User: The target is a DinB family protein from Alicyclobacillaceae: MTKVAPFADAWLRHRLITSDILDGLTDDHALEFKPWDGAMSLRELVVHMLVAADMFTSTVQNGSFSRPNPDALPKPTTLAELRAATHDFTNRTKDQLASISDETYDKMIDTTQVFGQPLPAHALLGIMKDHEIHHKGQLFVYGRMLGMEKMPPIVRRTI

The starting design is a 64-residue minibinder: MDVEDMPPEARKIVFEIPEDGQFMMQGVLSYLNSQEPLSDEEVVAILRRAFEGMKKYFPEEFER

Folding the sequences together gives this model.
Amino acid sequence: MTKVAPFADAWLRHRLITSDILDGLTDDHALEFKPWDGAMSLRELVVHMLVAADMFTSTVQNGSFSRPNPDALPKPTTLAELRAATHDFTNRTKDQLASISDETYDKMIDTTQVFGQPLPAHALLGIMKDHEIHHKGQLFVYGRMLGMEKMPPIVRRTI
Amino acid sequence: MDVEDMPPEARKIVFEIPEDGQFMMQGVLSYLNSQEPLSDEEVVAILRRAFEGMKKYFPEEFER
């Protein structure tokens, strides 16, 4: 078992709960929902979660700060498209995590220009997971405000 | 010493960093403190560099 494997399992369980929330939505108007002025819309929040995780894993994989081309970012306009983008990014991030060797997991990555300090890959992954969990918590609030009566549990056995 | 107890310039940098930037700074500081204690000056330097980097690479997070 690689050093990354327990992390990848834990991260994926959080991401799949995000997908469970999206599966409970029924109206495409949900994509535009903002809980207050200046908040991200539900669509923006989910895309932000997908893109941020992809940035962290790509940065680890490439050994340097890496960000997706803005023109290649998902621009879903329906719930079906948002769910598809979530599925595709989740599989991509899962595969990127699975490729991280023990050597890469411990490798120092020069992120000084972005985060002010070089960091080992495992510290970047820790930030990635904290970010995922934080925004997933926000998404629960969006779901409740949109009237979802039965929220998914925060516990997942299967992945 | 926590960030709110630091000199005004350090507090201002943290206050102006968007929420996502604060998560990144927390991870940076947590890792570095696990290696060896940082002086206040070292923390301020890291915060300043991170602020400038995030502003450069994530300008959309710094809405007006």

How does it sit?

Reply: All structures and binding effects here are predictions from modelled interfaces, not measurements. On binder helix 2, D20 hydrogen-bonds to the target's H48, H131 and H135, while F23, M24, V28 and Y31 supply packing. Binder helix 3 lies along the target's Q113–G116 loop, and the binder's Y57 and F58 meet the target's F65.

User: What do the binder substitutions I46T and F58L do?

Reply: Predicted binding is essentially unchanged, so neither is kept. Leucine retains phenylalanine's contacts with the target's M55, F65 and V114, and position 46 stays at the fringe.

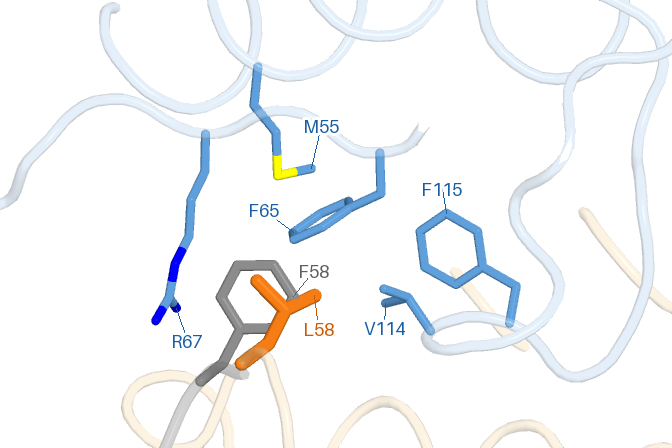
F58L near target M55, F65 and V114, with old side chains gray, new ones orange and target residues blue. Dashes in these pictures mark polar contacts in a single prediction; the text counts only contacts that most of the models share.

User: How about F23Y, Y31F, A50L and M54Q?

Reply: This candidate is predicted to impair binding. All four original residues rest on the target, but the candidate cannot be placed reliably, leaving the cause open.

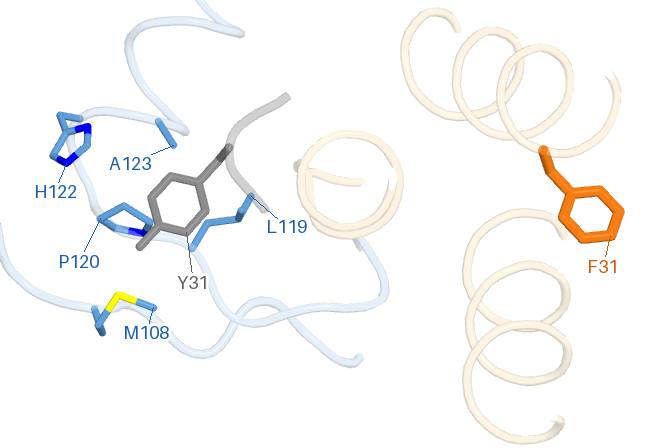
Y31F overlaid on the earlier pose, near target L119, P120 and A123.

User: And E19Q, I46L, M54R and E60Q?

Reply: Predicted binding is reduced, and the pose is uncertain. Neutralizing E60 rules out its salt bridge with the target's R67, though any of the four could be responsible.

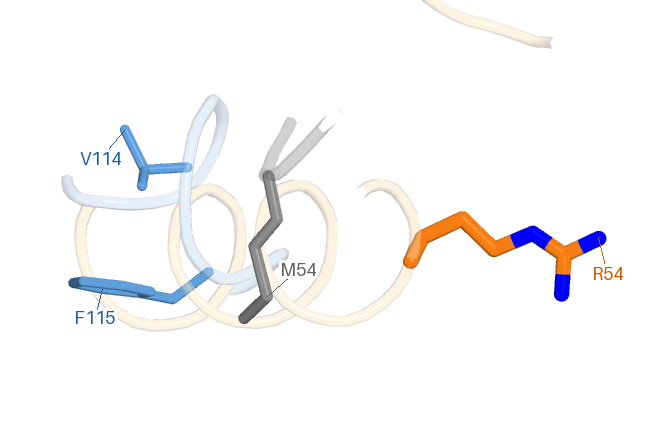
M54R overlaid on the earlier pose, near target V114 and F115.

User: What about F23H with Y31N?

Reply: They are predicted to impair binding severely. No dependable pose emerges, but smaller, more polar side chains plausibly replace the aromatic packing poorly, including Y31's against the target's L119, P120 and A123.

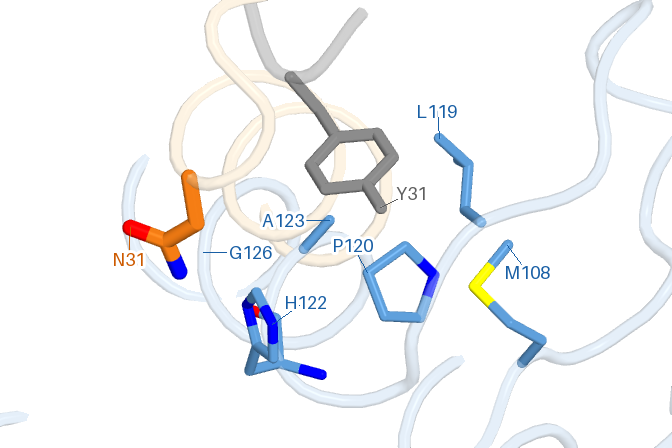
Y31N overlaid on the earlier pose, near target L119, P120 and A123.

User: And I46S alone?

Reply: Predicted binding is greatly reduced. I46 only grazes the target's F115–Q117, and serine leaves the placement unresolved. Since the threonine candidate is tolerated, a branched side chain may help support the binder's fold.

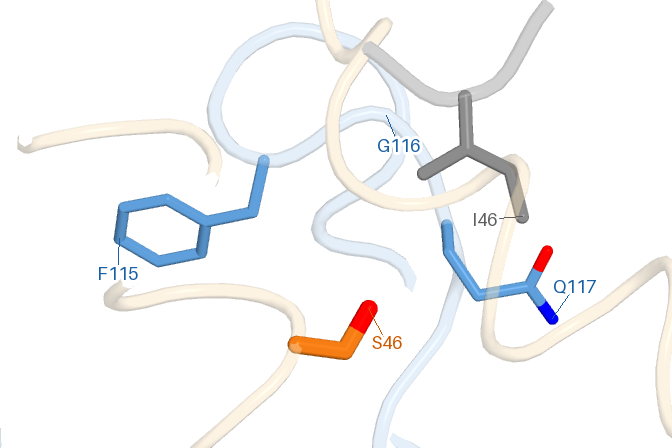
I46S overlaid on the earlier pose, near target F115, G116 and Q117.

User: What does M24L do?

Reply: It is predicted to improve binding, giving the best design so far. Methionine packs against the target's F56 and F115, whereas leucine just brushes F115 and I127. The binder's Y57 also loses its hydrogen bond to target Q113, so contacts do not explain the gain.

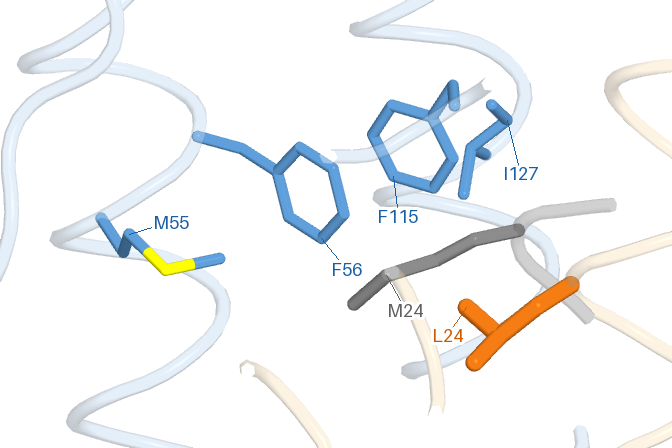
M24L near target F56, F115 and I127.

User: What about L24M, F58I, E60I and R64S?

Reply: Predicted binding is sharply reduced from the best design so far. Besides undoing M24L, this candidate loses the packing of F58 on the target's M55 and of R64 on its M40. These changes may all contribute.

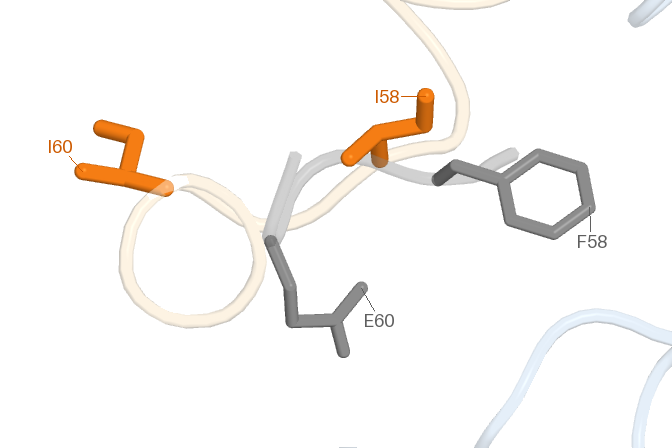
F58I and E60I, with the old binder overlaid on the new pose and no target residue close enough to draw.

User: And Y57F?

Reply: Removing that hydroxyl is predicted to impair binding. Either ring packs against the target's F65, Q113 and V114, so the contacts offer no clear reason.

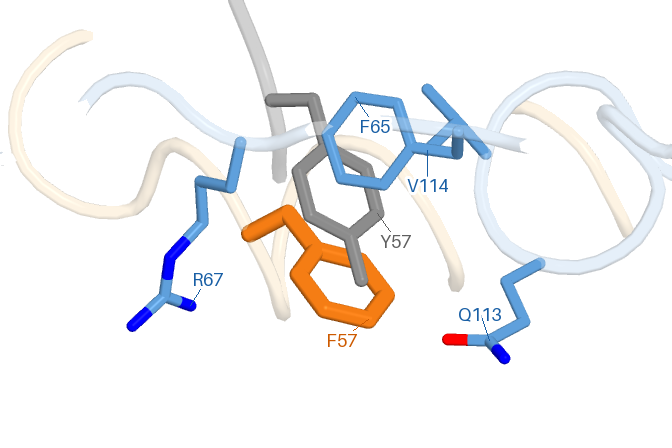
Y57F near target F65, R67, Q113 and V114.

User: How do F15D and M54W fare?

Reply: Predicted binding is improved, and both join M24L in the best design so far. Position 15 makes no lasting contact, and tryptophan, like methionine, only skims the target's V114. However, the binder's D20 and L24 now pack on target H131, and its M25 on target F115, suggesting a closer seating of helix 2.

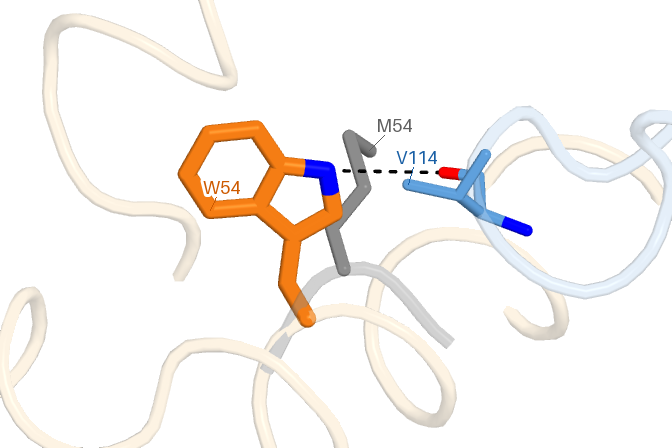
M54W near target V114, with the old binder overlaid on the new pose.

User: What about V28A, L32F, R49H and F58Y?

Reply: The set is predicted to impair binding substantially. Alanine no longer reaches the target's L119, histidine loses arginine's hydrogen bonds to its G116 backbone and Q117, and tyrosine trades its M55 for R67. Lost packing and lost polar anchoring could both matter.

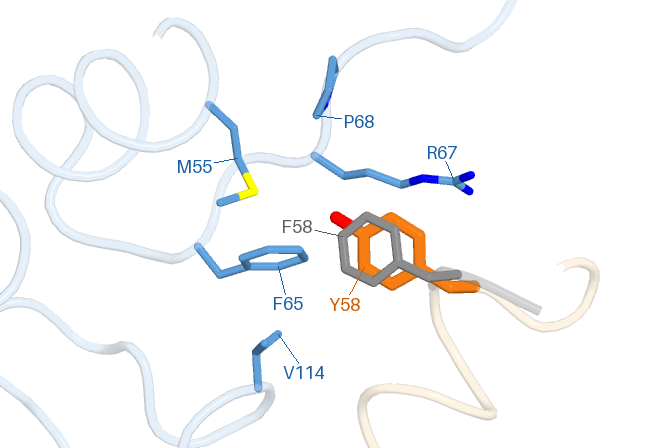
F58Y near target M55, F65 and R67.

User: And E19P?

Reply: Predicted binding is about the same, and E19 stays. Neither residue holds a contact here, so the starting hydrogen bond to the target's H134 seems dispensable.

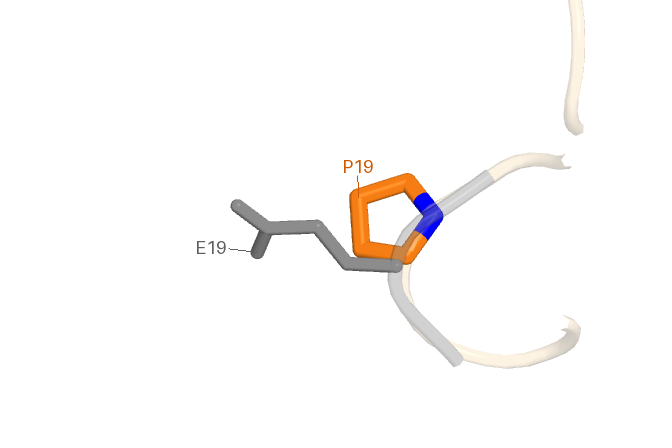
E19P, with no target residue close enough to draw.

User: What happens with F23I, M25A, Y31W and A50R?

Reply: Predicted binding is much reduced. Positions 23, 31 and 50 keep their partners, but alanine at 25 loses the target's F115, and the binder's D20 and L24 stop packing on target H131. Helix 2 may sit less snugly.

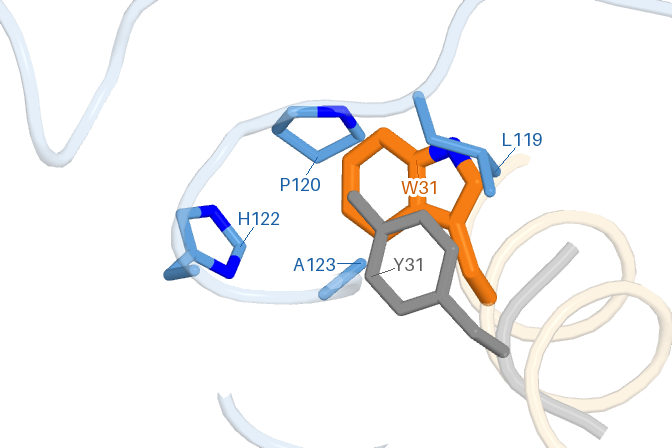
Y31W near target L119, P120, H122 and A123.

User: And F23W, Y31D, L32A and F58I?

Reply: These are predicted to impair binding heavily, and no trustworthy pose results. Aspartate and alanine may be poor partners for the nonpolar patch around the target's L119, though their effects are not isolated.

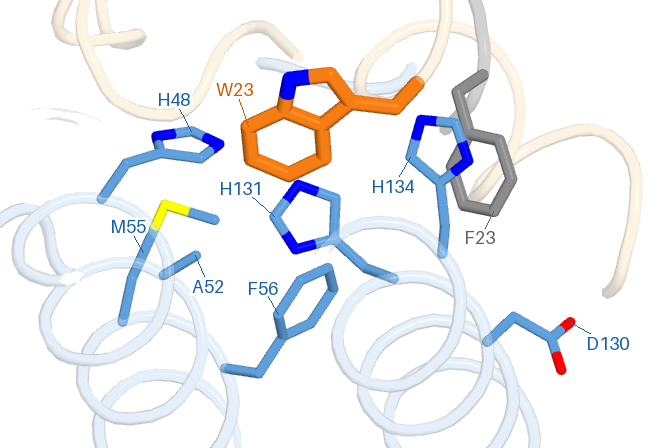
F23W overlaid on the earlier pose, near target D130, H131 and H134.

User: How about F23Y, M25L, F58L and R64E?

Reply: Here predicted binding is greatly reduced. Tyrosine adds a hydrogen bond to the target's D130 backbone, but positions 58 and 64 lose the target's M55 and M40. The new bond evidently does not compensate.

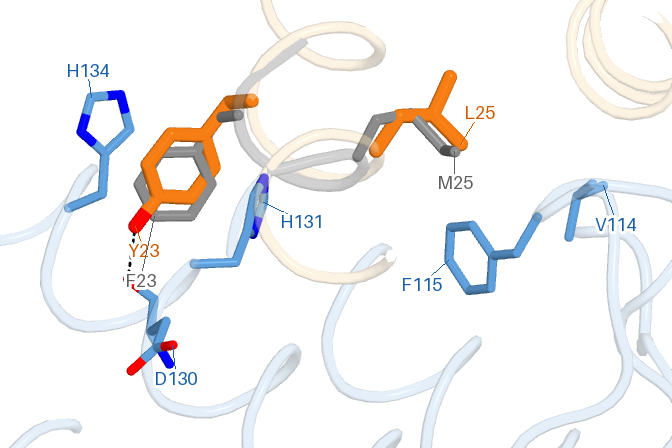
F23Y and M25L near target F115, D130, H131 and H134.

User: What does A50R do by itself?

Reply: It is predicted to impair binding severely. Alanine lies against the target's F115, where a long, charged side chain probably fits badly, although the candidate's pose is too uncertain to show this.

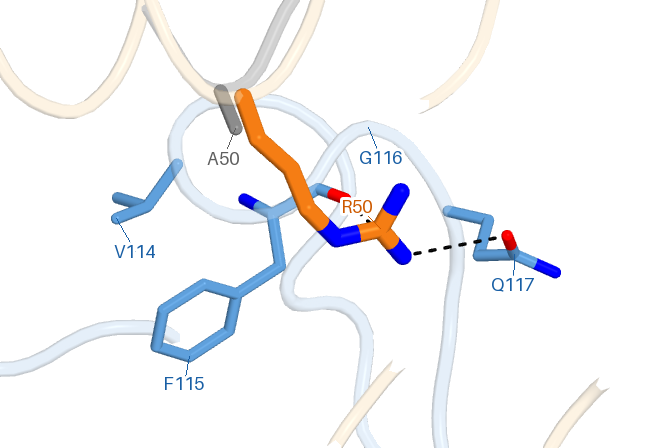
A50R near target V114, F115, G116 and Q117.

User: And F23Y by itself?

Reply: Predicted binding is steeply reduced. The ring keeps the target's D130 and H131 but exchanges H134 for I127. The hydroxyl seems hard to accommodate, even in the earlier candidate where it finds a hydrogen bond.

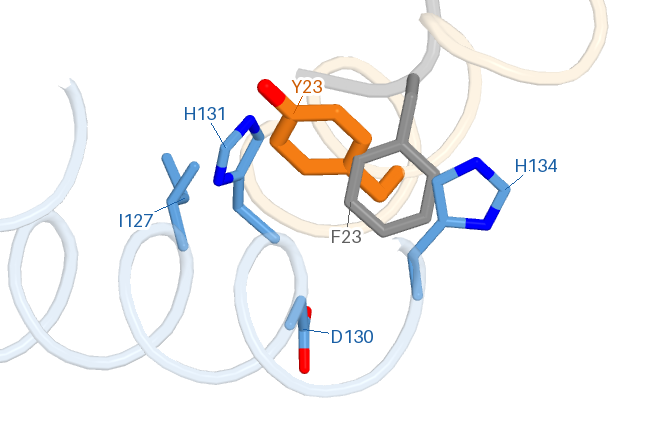
F23Y near target I127, D130, H131 and H134.

User: What about F23Q, L32R, Y57D and R64H?

Reply: A large reduction in binding is predicted, with no reliable placement. Polar or charged groups replace side chains that pack on the target's H134, L119 and F65, plausibly weakening several patches at once.

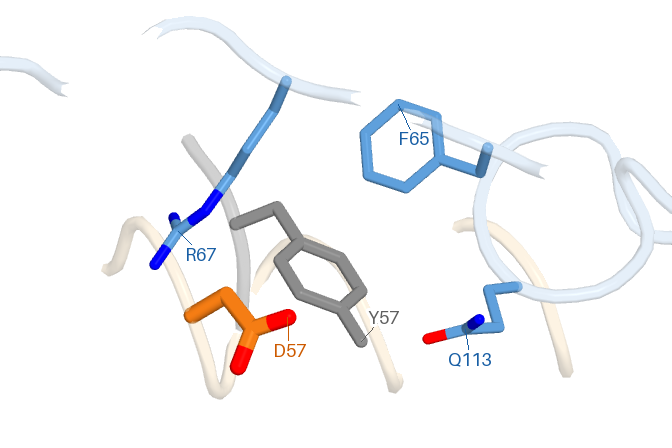
Y57D overlaid on the earlier pose, near target F65, R67 and Q113.

User: And V14F, Q26V, S39T and Y57F?

Reply: Together they are predicted to improve binding, and all enter the best design so far. Positions 14, 26 and 39 make no steady contact. F57 keeps the packing on the target's F65, R67 and Q113 and the backbone hydrogen bond to R67, but loses the bond to Q113 that Y57 has regained by this stage. Since Y57F alone fares worse in an earlier background, the gain may come from the others shaping the binder.

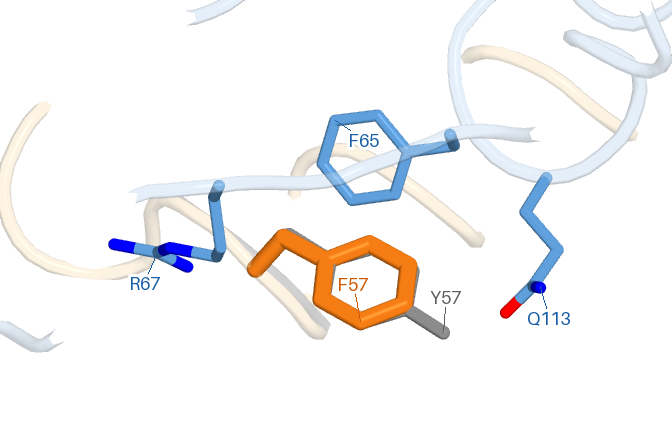
Y57F near target F65, R67 and Q113.

User: What does I46Y do?

Reply: Predicted binding is strongly reduced, so I46 stays. Tyrosine gains a hydrogen bond to the target's F115 backbone, but the binder's M25 and V28 lose F115, and its L32 loses target L119. The larger ring may push that loop away from helix 2.

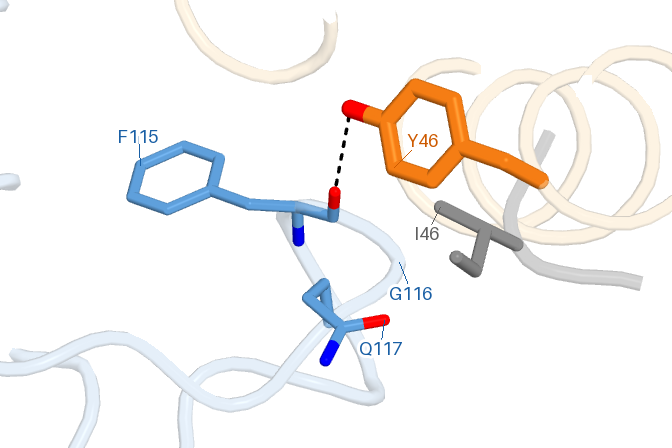
I46Y near target F115, G116 and Q117.

User: Which design is best overall, and what does this target want?

Reply: The best carries V14F, F15D, M24L, Q26V, S39T, M54W and Y57F: MDVEDMPPEARKIFDEIPEDGQFLMVGVLSYLNSQEPLTDEEVVAILRRAFEGWKKFFPEEFER

Its predicted binding is greatly improved over the start, and its interface is modelled with confidence.

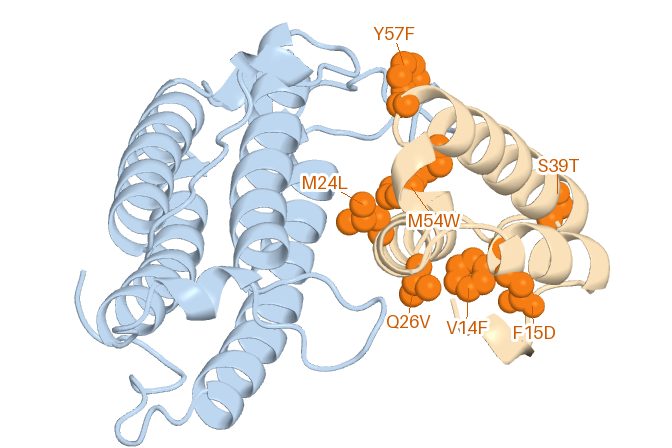
The final complex, with the target pale blue, the binder pale orange and side chains that differ from the start as orange spheres.

The predictions favor nonpolar packing around a few polar anchors. The binder's D20 hydrogen-bonds to the target's H48, H131 and H135, though no candidate tests it. Beside it, position 23 does best as phenylalanine, and position 24 prefers leucine to methionine, finally packing on target F56, F115 and H131.

The target's F115–A123 stretch is met by the binder's hydrophobic M25, V28, L32 and I46, aromatic Y31 and small A50, with R49 and W54 supplying hydrogen bonds. Binder F57 and F58 cover target F65, while binder R64 forms a salt bridge with target E44. Many of these preferences rest on grouped substitutions and are tentative.

The clearest things to avoid are tyrosine at 23, arginine at 50, and serine or tyrosine at 46. The predictions favor preserving the packing of helix 2 over adding a hydrogen bond that disturbs it.